# Designing a minibinder for a mycobacterial anti-sigma factor antagonist

The target is an anti-sigma factor antagonist from Mycobacteriaceae.

Target sequence: MQQFTEHQVDDVLVVAASGAVDMLTAPALQDAMTAAADRGPAGLILDMTEVEFLGSAGMQVLMTTRKQLGAGTRFAVVADGPATSRPLTITGISDYIEMFPSLEVALKNFAD

Starting binder: SSVSEEELLSPAQIRQIYIAILMLHRFELKEAKSKKSKKEAKRLLGKRLARFPREVEEDRKALQ

Backbone model:
């Protein structure tokens, strides 16, 4: 029932999001991402498989989180669809944040 | 093959992408430490704004 949830796989934190990420919900997503980043994980993944709309406020959360983590921590999103991966590619945000089509692929990549 | 109508960018998505292009530009300017990186940020803005109309047009052509 929670729109933003967290779990951990080895030393990688995964935040899973669902529904619309817009001006109303982005502050809660930012809180979740900031809390995850503050724990100092080796990697952080935002899983947007269930996200149906990604607004500019949500895309700003991604850039703020990228900056907070710094270059030494891996940060990726799971996005494969017109609601998420197309906006990230067109905007150029995908130049800053790794993007994978599924959580399984992302986790395998992080383990290498 | 063809792009389905569900795969097209909606008007709401188009507005949000434009806003996000501007947001990313402000981020890149804030991070720019040199004249070279500031020029690069301006170049990227121009590229993204010019490409964005083409992405919408290519989607429309794929449905024909």
């Amino acid at each position: 029932m929670q729109q933003f949830t967290e779990h951990q796989v080895d030393d990688v934190l995964v935040v899973a999001a669902s529904g619309a990420v817009d001006m109303l919900t982005a502050p809660a997503l930012q809180d979740a991402m900031t809390a995850a980043a503050d724990r100092g994980p080796a990697g952080l993944i935002l899983d947007m498989t269930e996200v149906e709309f990604l607004g500019s406020a949500g895309m700003q959360v991604l850039m703020t989180t990228r900056k907070q983590l710094g270059a030494g921590t891996r940060f990726a999103v799971v996005a494969d669809g017109p609601a998420t991966s197309r906006p990230l590619t067109i905007t150029g945000i995908s130049d800053y944040i790794e993007m994978f089509p599924s959580l399984e692929v992302a986790l395998k990549n992080f383990a290498d | 093959s063809s792009v389905s109508e569900e795969e097209l960018l909606s008007p709401a998505q188009i507005r949000q992408i434009y806003i996000a292009i501007l947001m990313l530009h402000r981020f890149e300017l804030k991070e720019a430490k040199s004249k070279k990186s500031k020029k690069e940020a301006k170049r990227l803005l121009g590229k993204r704004l010019a490409r964005f109309p083409r992405e919408v047009e290519e989607d429309r052509k794929a449905l024909q």

All structures and binding effects described here are predicted by computation rather than measured in a laboratory.

## The edges of the interface

Problem 1. The starting binder is the first reference for comparison. Its loop residue E7 grazes target P82 and R86, E31 in helix 1 forms a salt bridge with target K67, and E58 in helix 2 makes no lasting contact. With E7D, E31D and E58A, is it predicted to bind less or more avidly?

Solution. More avidly, and this design becomes the reference. The shorter acids keep the same partners, while binder A20 loses touch with target T91. These contacts do not explain the gain, and no single replacement can take the credit.

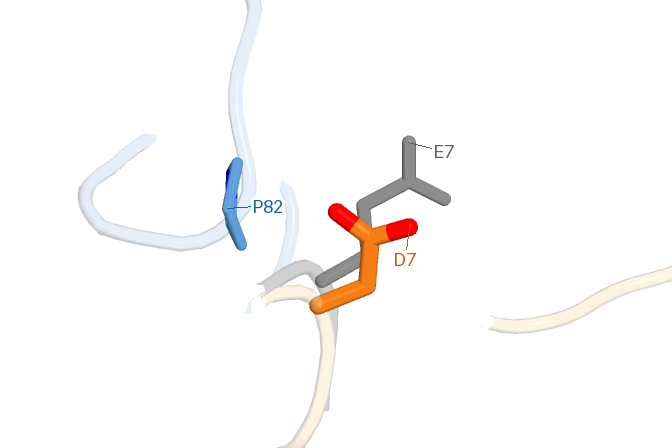
E7D near target P82, with the old side chain gray, the new one orange and the target's residues blue. Only one of the repeated predictions is pictured each time, with dashes for its possible hydrogen bonds; the text follows the consensus of the predictions, so the two can differ.

Problem 2. Binder D59, in helix 2, forms a salt bridge with target R86. How does D59V alter predicted recognition of the target?

Solution. Recognition worsens, so the reference stays. Valine finds no stable partner on the target, and losing the charge pair is the likely cost.

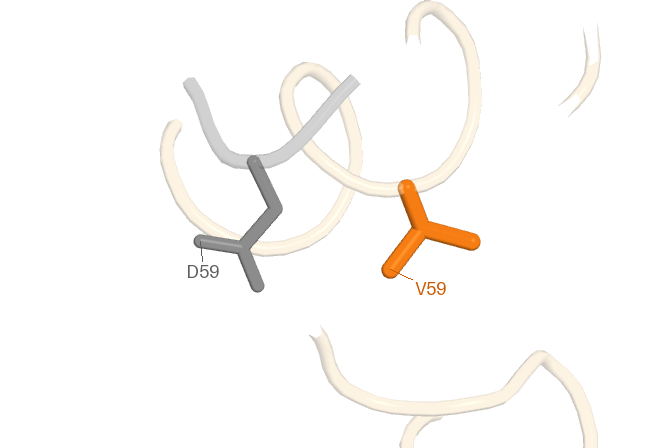
D59V, with the old binder laid onto the new pose and no target residue near enough to draw.

## Helix 1 and the helix 2 contact with target R86

Problem 3. In helix 1, binder I19 rests against target S56, A20 against target S56 and M59, and M23 against target M59, Q60 and M63. Weaker or stronger in the prediction: the binder with I19Q, A20H and M23V?

Solution. Much weaker. Q19 only brushes target S56, and V23 trades target M63 for S56. H20 meets target L54, M59 and T91, hydrogen bonding to the L54 backbone, while binder Q13 and Q16 lose target F53. The bulky histidine may displace the helix, though its effect is not isolated.

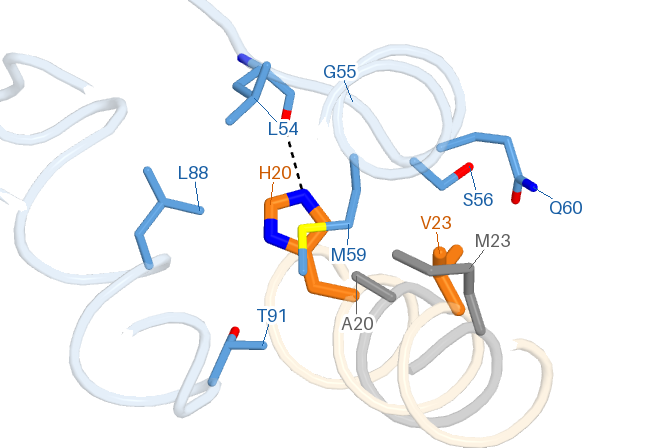
A20H and M23V among target L54, S56, M59, Q60 and T91.

Problem 4. D59K puts lysine in place of the binder aspartate that pairs with target R86. Should we expect less or more avid binding than the reference shows?

Solution. Less avid binding is predicted. Lysine lies against target R86, bringing positive charges together, and binder E55 also loses a salt bridge to that arginine. As with valine, lost attraction probably matters, here with repulsion added.

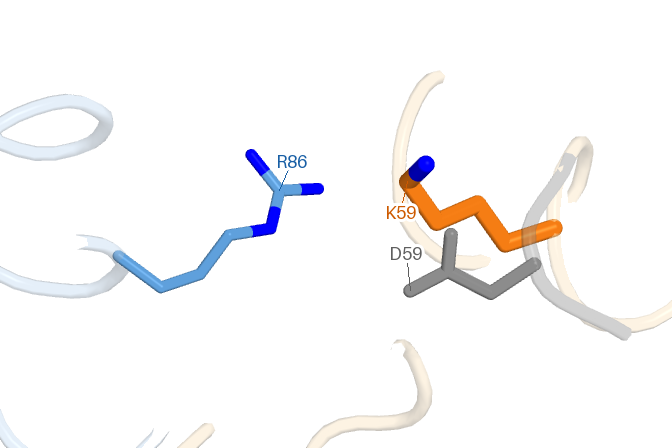
D59K beside target R86.

Problem 5. Along helix 1, binder Q16 lies against target F53 and G55 and hydrogen bonds to the backbone and side chain of target S56. Binder L24 contacts target M63, G92, I93 and Y96, and F27 contacts target M63 and T64. How do Q16E, L24I and F27E alter modelled recognition?

Solution. Recognition is about unchanged, and the reference stays. E16 preserves the contacts of the similarly shaped glutamine. I24 keeps only target M63 and I93, while E27 forms a salt bridge with target K67. Target T91 exchanges packing with binder I17 for A20 and R48, and binder M23 loses target M63. Gains may offset losses, so the replacements need not be individually neutral.

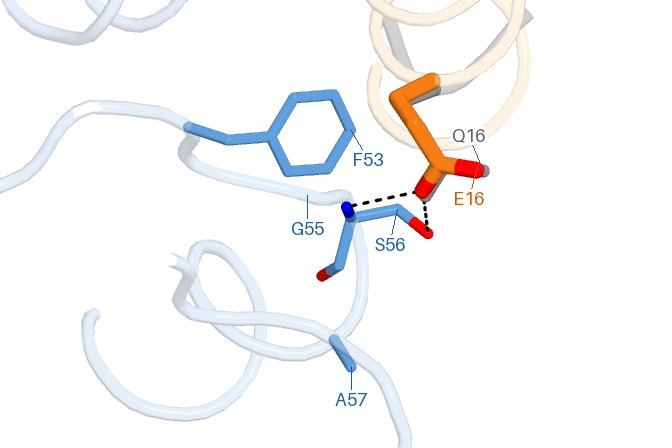
Q16E with target F53, G55, S56 and A57.

Problem 6. Binder M23 reaches across target M59, Q60 and M63. Is computed binding weaker or stronger with M23L?

Solution. Weaker. Leucine merely skims target S56 and Q60. Both side chains are hydrophobic, so shape is the likely difference: flexible, unbranched methionine can follow a surface that the shorter, branched leucine cannot.

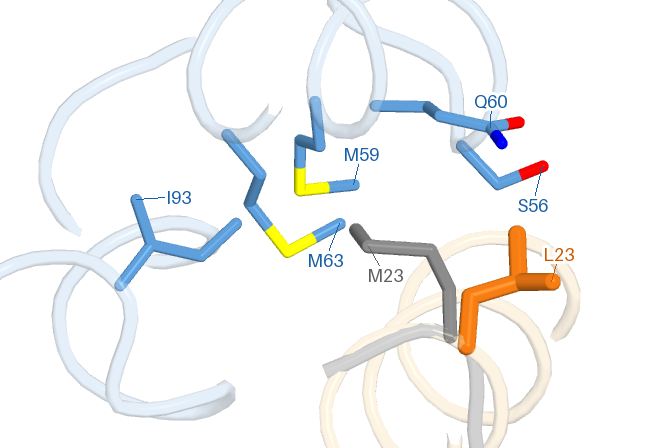
M23L with target S56, M59, Q60, M63 and I93.

Problem 7. D59W places a large aromatic ring where the binder has its acidic partner for target R86. Is this design predicted to bind less or more avidly?

Solution. Less avidly. Tryptophan makes no persistent target contact, and a new hydrogen bond from binder R51 to the backbone of target I90 apparently cannot compensate. Valine, lysine and tryptophan all remove the negative charge, which suggests a common cause.

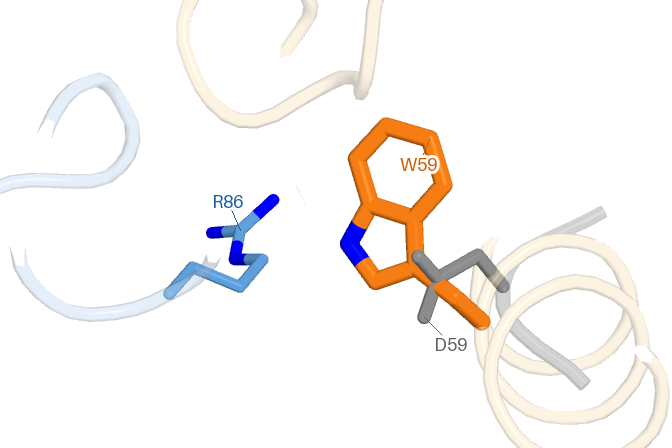
D59W near target R86.

## The middle of helix 1 and the loop before it

Problem 8. The methyl group of binder A20 sits against target S56 and M59. What does A20G do to predicted recognition?

Solution. Recognition improves, and A20G joins the reference. Glycine has only faint contact with target S56, M59 and T91. Binder L9 gains target P82, and binder E55 swaps its salt bridge with target R86 for a backbone hydrogen bond. Glycine usually destabilises a helix, but removing the methyl may let this one settle better against the target. A tight space would also fit the result for the design containing A20H.

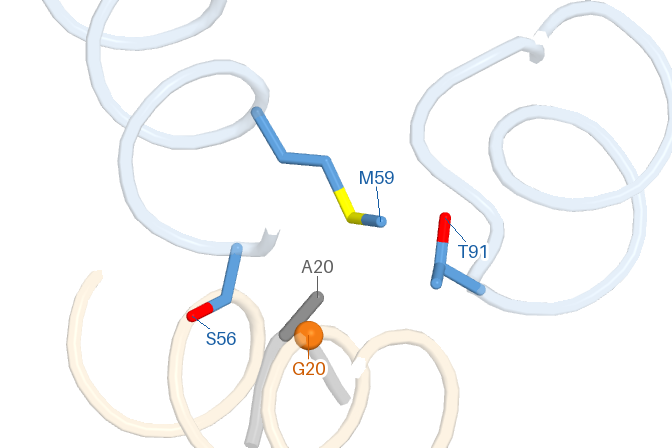
A20G facing target S56, M59 and T91.

Problem 9. Binder I17, in helix 1, nestles against target P87 and I90. Weaker or stronger, as modelled: the binder with I17T?

Solution. Weaker. Threonine retains target I90 but loses P87, and binder L9 shifts from target P82 to P87. A smaller, more polar side chain probably covers this hydrophobic patch less well.

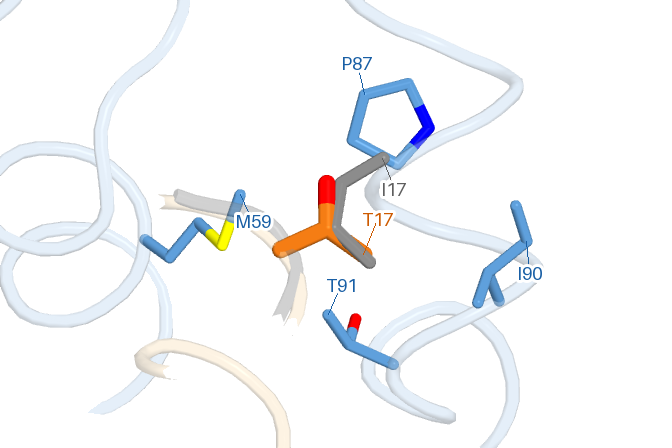
I17T with target M59, P87, I90 and T91.

Problem 10. Binder L8 in the loop and I14 in helix 1 have no regular target partners, while F27 now lies against target M63 and K67. With L8V, I14A and F27M, is binding expected to be less or more avid?

Solution. Far less avid. V8 grazes target R86, A14 stays clear of the target, and M27 touches target M63, K67 and Y96. Binder L9 loses target P82, while E55 regains its salt bridge with target R86. The contacts do not account for so large a drop.

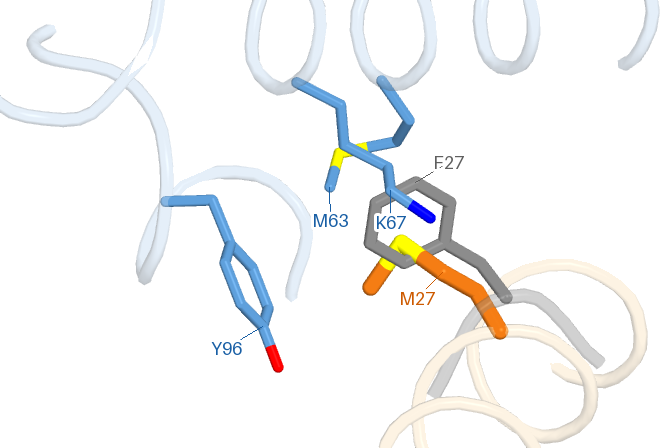
F27M with target M63, K67 and Y96.

## The surface around target M63 and I90

Problem 11. Binder I17 covers target P87 and I90, M23 covers target M59, Q60 and M63, and F27 covers target M63 and K67. How do I17S, M23H and F27D alter computed recognition?

Solution. Recognition worsens greatly. Serine and histidine make only glancing contacts, and aspartate forms a salt bridge with target K67 but leaves M63. Stripping hydrophobic cover from so much of the helix probably costs more than that charge pair returns.

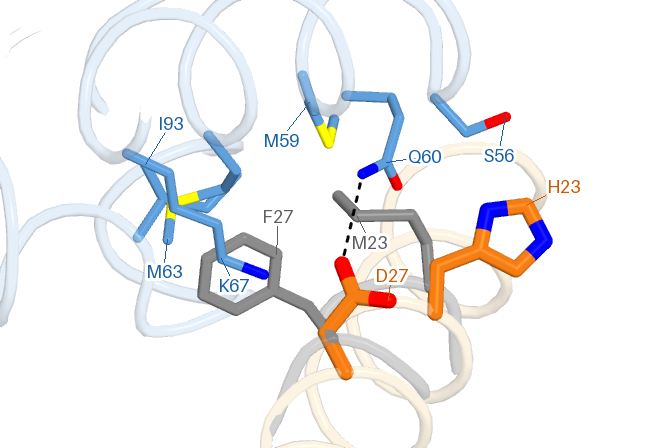
M23H and F27D with target S56, M59, Q60, M63 and K67.

Problem 12. Binder L24 sits among target M63, G92, I93 and Y96. Binder E28 leans on target Y96 and hydrogen bonds to it, and F52, in helix 2, meets target I90. Is predicted binding weaker or stronger with L24W, E28I and F52I?

Solution. Much weaker. W24 loses target G92, I28 cannot hydrogen bond to target Y96 and hardly reaches it, and I52 only skims target I90. Binder R48 and R51 gain contacts with target G92 and I90, respectively. Poorer fit and the missing hydrogen bond are plausible causes, but their shares cannot be separated.

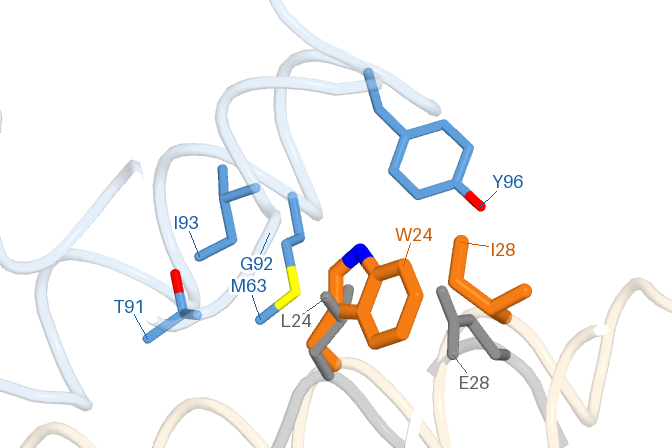
L24W and E28I with target M63, G92, I93 and Y96.

## The N-terminal loop and the binding face of helix 1

Problem 13. Binder L8 has no sustained contact with the target. With L8V alone, does the modelled design bind less or more avidly than the reference?

Solution. Less avidly. Valine brushes target R86 and neighbouring binder L9 loses target P82, although binder Q13 gains a hydrogen bond to that proline's backbone and E55 regains its salt bridge with target R86. Valine branches close to the backbone and may reshape the loop, but the contacts give no clear explanation.

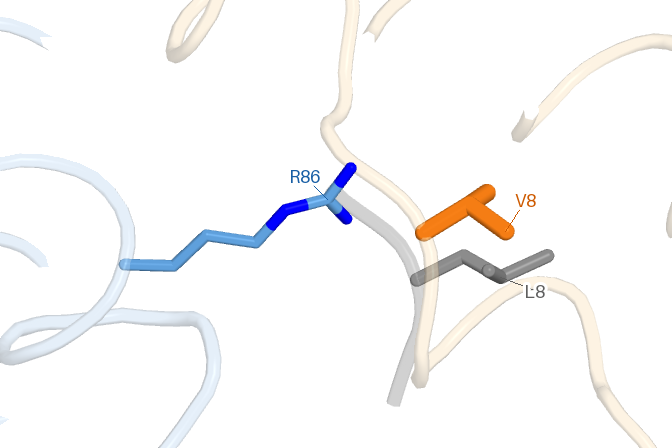
L8V near target R86.

Problem 14. The ring of binder F27 rests on target M63 and K67. How does F27M alone change predicted recognition?

Solution. Recognition worsens. Methionine keeps both partners and adds target Y96, so lost contacts are not the explanation. Perhaps the rigid ring fits better than a flexible chain. L8V and F27M each cost something alone, and both may contribute to the larger drop in Problem 10.

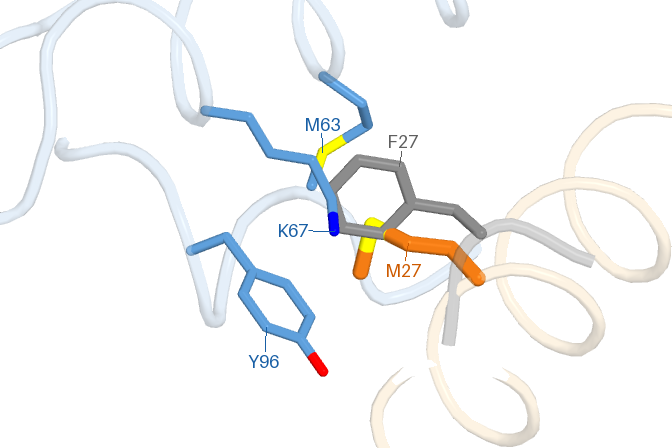
F27M beside target M63, K67 and Y96.

Problem 15. Binder D7 lightly touches target P82, Q16 lies on target F53 and G55 while hydrogen bonding to S56, and M23 spans target M59, Q60 and M63. Weaker or stronger in the computation: the binder with D7F, Q16Y and M23W?

Solution. Much weaker. F7 makes a backbone hydrogen bond to target R86. Y16 keeps target F53 and G55 but loses the hydrogen bonds to S56, and W23 loses target M59. Binder L9 and Q13 also lose their packing against target P82 and F53, respectively. The large rings may fit poorly, though this design cannot show which matters most.

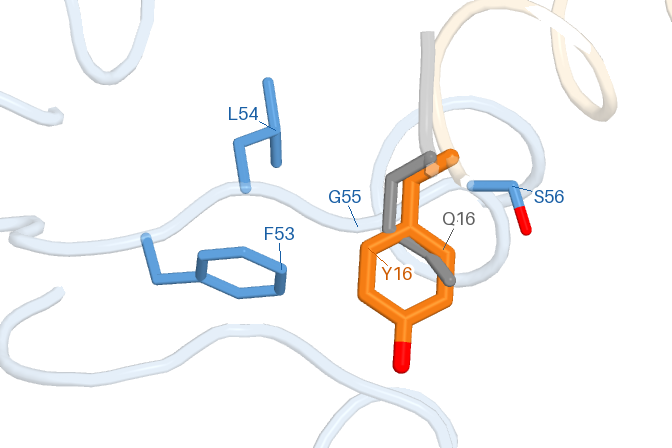
Q16Y with target F53, L54, G55 and S56.

Problem 16. Binder D7 makes only slight contact with target P82. Is the design with D7F alone expected to bind less or more avidly?

Solution. Far less avidly. Phenylalanine likewise just grazes target P82. Binder L9 loses that proline, and E55 regains its salt bridge with target R86. These shifts hardly explain the size of the effect; an acid at position 7 may favor the loop's shape or attract target R86 from a distance. The drop in Problem 15 therefore cannot simply be assigned to its helix replacements.

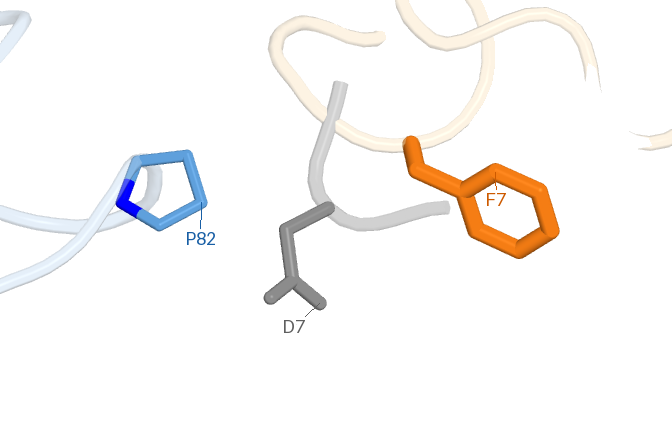
D7F near target P82.

Problem 17. Binder D7 is beside target P82, Q16 engages target F53, G55 and S56, and M23 lies across target M59, Q60 and M63. How do D7M, Q16F and M23D alter modelled recognition?

Solution. Recognition worsens sharply, and the reference stays. M7 rests on target P82 and makes a backbone hydrogen bond to R86. F16 touches glutamine's former partners without its hydrogen bonds, and D23 retains only target Q60. Losing the loop acid, the hydrogen bonds and methionine's hydrophobic reach could each contribute.

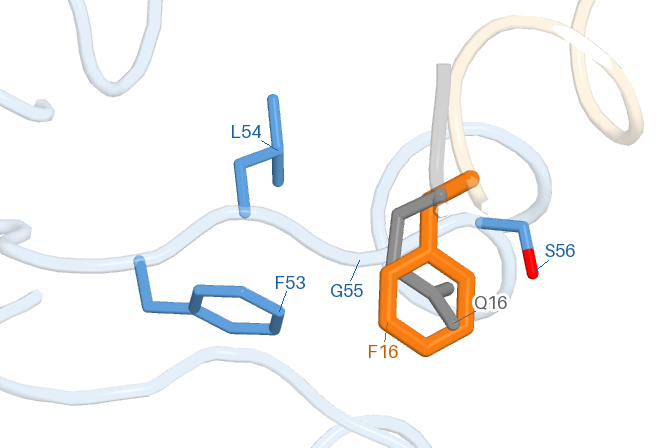
Q16F with target F53, L54, G55 and S56.

## The whole interface

The best design is that of Problem 8, carrying E7D, A20G, E31D and E58A. It is predicted to bind far better than the starting binder, and its interface is modelled with confidence.

Final binder: SSVSEEDLLSPAQIRQIYIGILMLHRFELKDAKSKKSKKEAKRLLGKRLARFPREVEADRKALQ

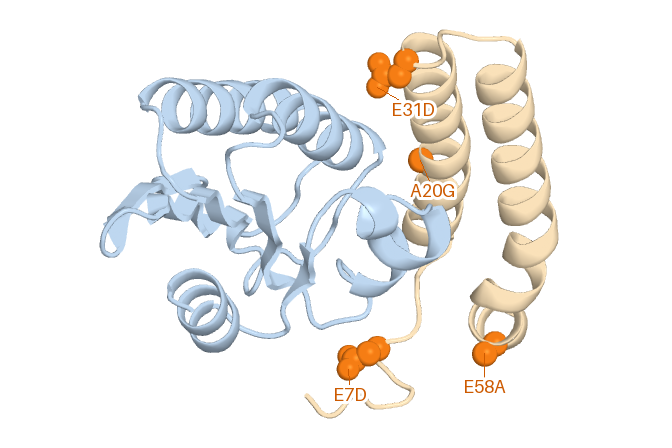
The final complex, with the target pale blue, the binder pale orange and the side chains that differ from the start as orange spheres.

The predictions favor a hydrophobic face on helix 1 with closely matched shapes. Binder I17 covers target P87 and I90, M23 spans target M59, Q60 and M63, and F27 rests on target M63 and K67. Even the modest replacements I17T, M23L and F27M lower predicted binding. Binder position 20 does best with glycine, and bulk there is probably unwelcome.

Other positions are tested only in combination, so their lessons are less certain. Binder L24 and F52 extend the hydrophobic contact to target I93 and I90, and E28 hydrogen bonds to target Y96. Binder position 16 appears to suit glutamine or perhaps glutamate, which hydrogen bond to target S56 where aromatic rings do not.

At the edges, the predictions favor acids: binder D59 opposite target R86, and D7 in the loop, with D31 keeping a salt bridge to target K67. They argue against removing the charge at position 59, making the helix face broadly polar, or treating the loop as freely replaceable, since D7F and L8V both weaken predicted binding despite scarcely touching the target.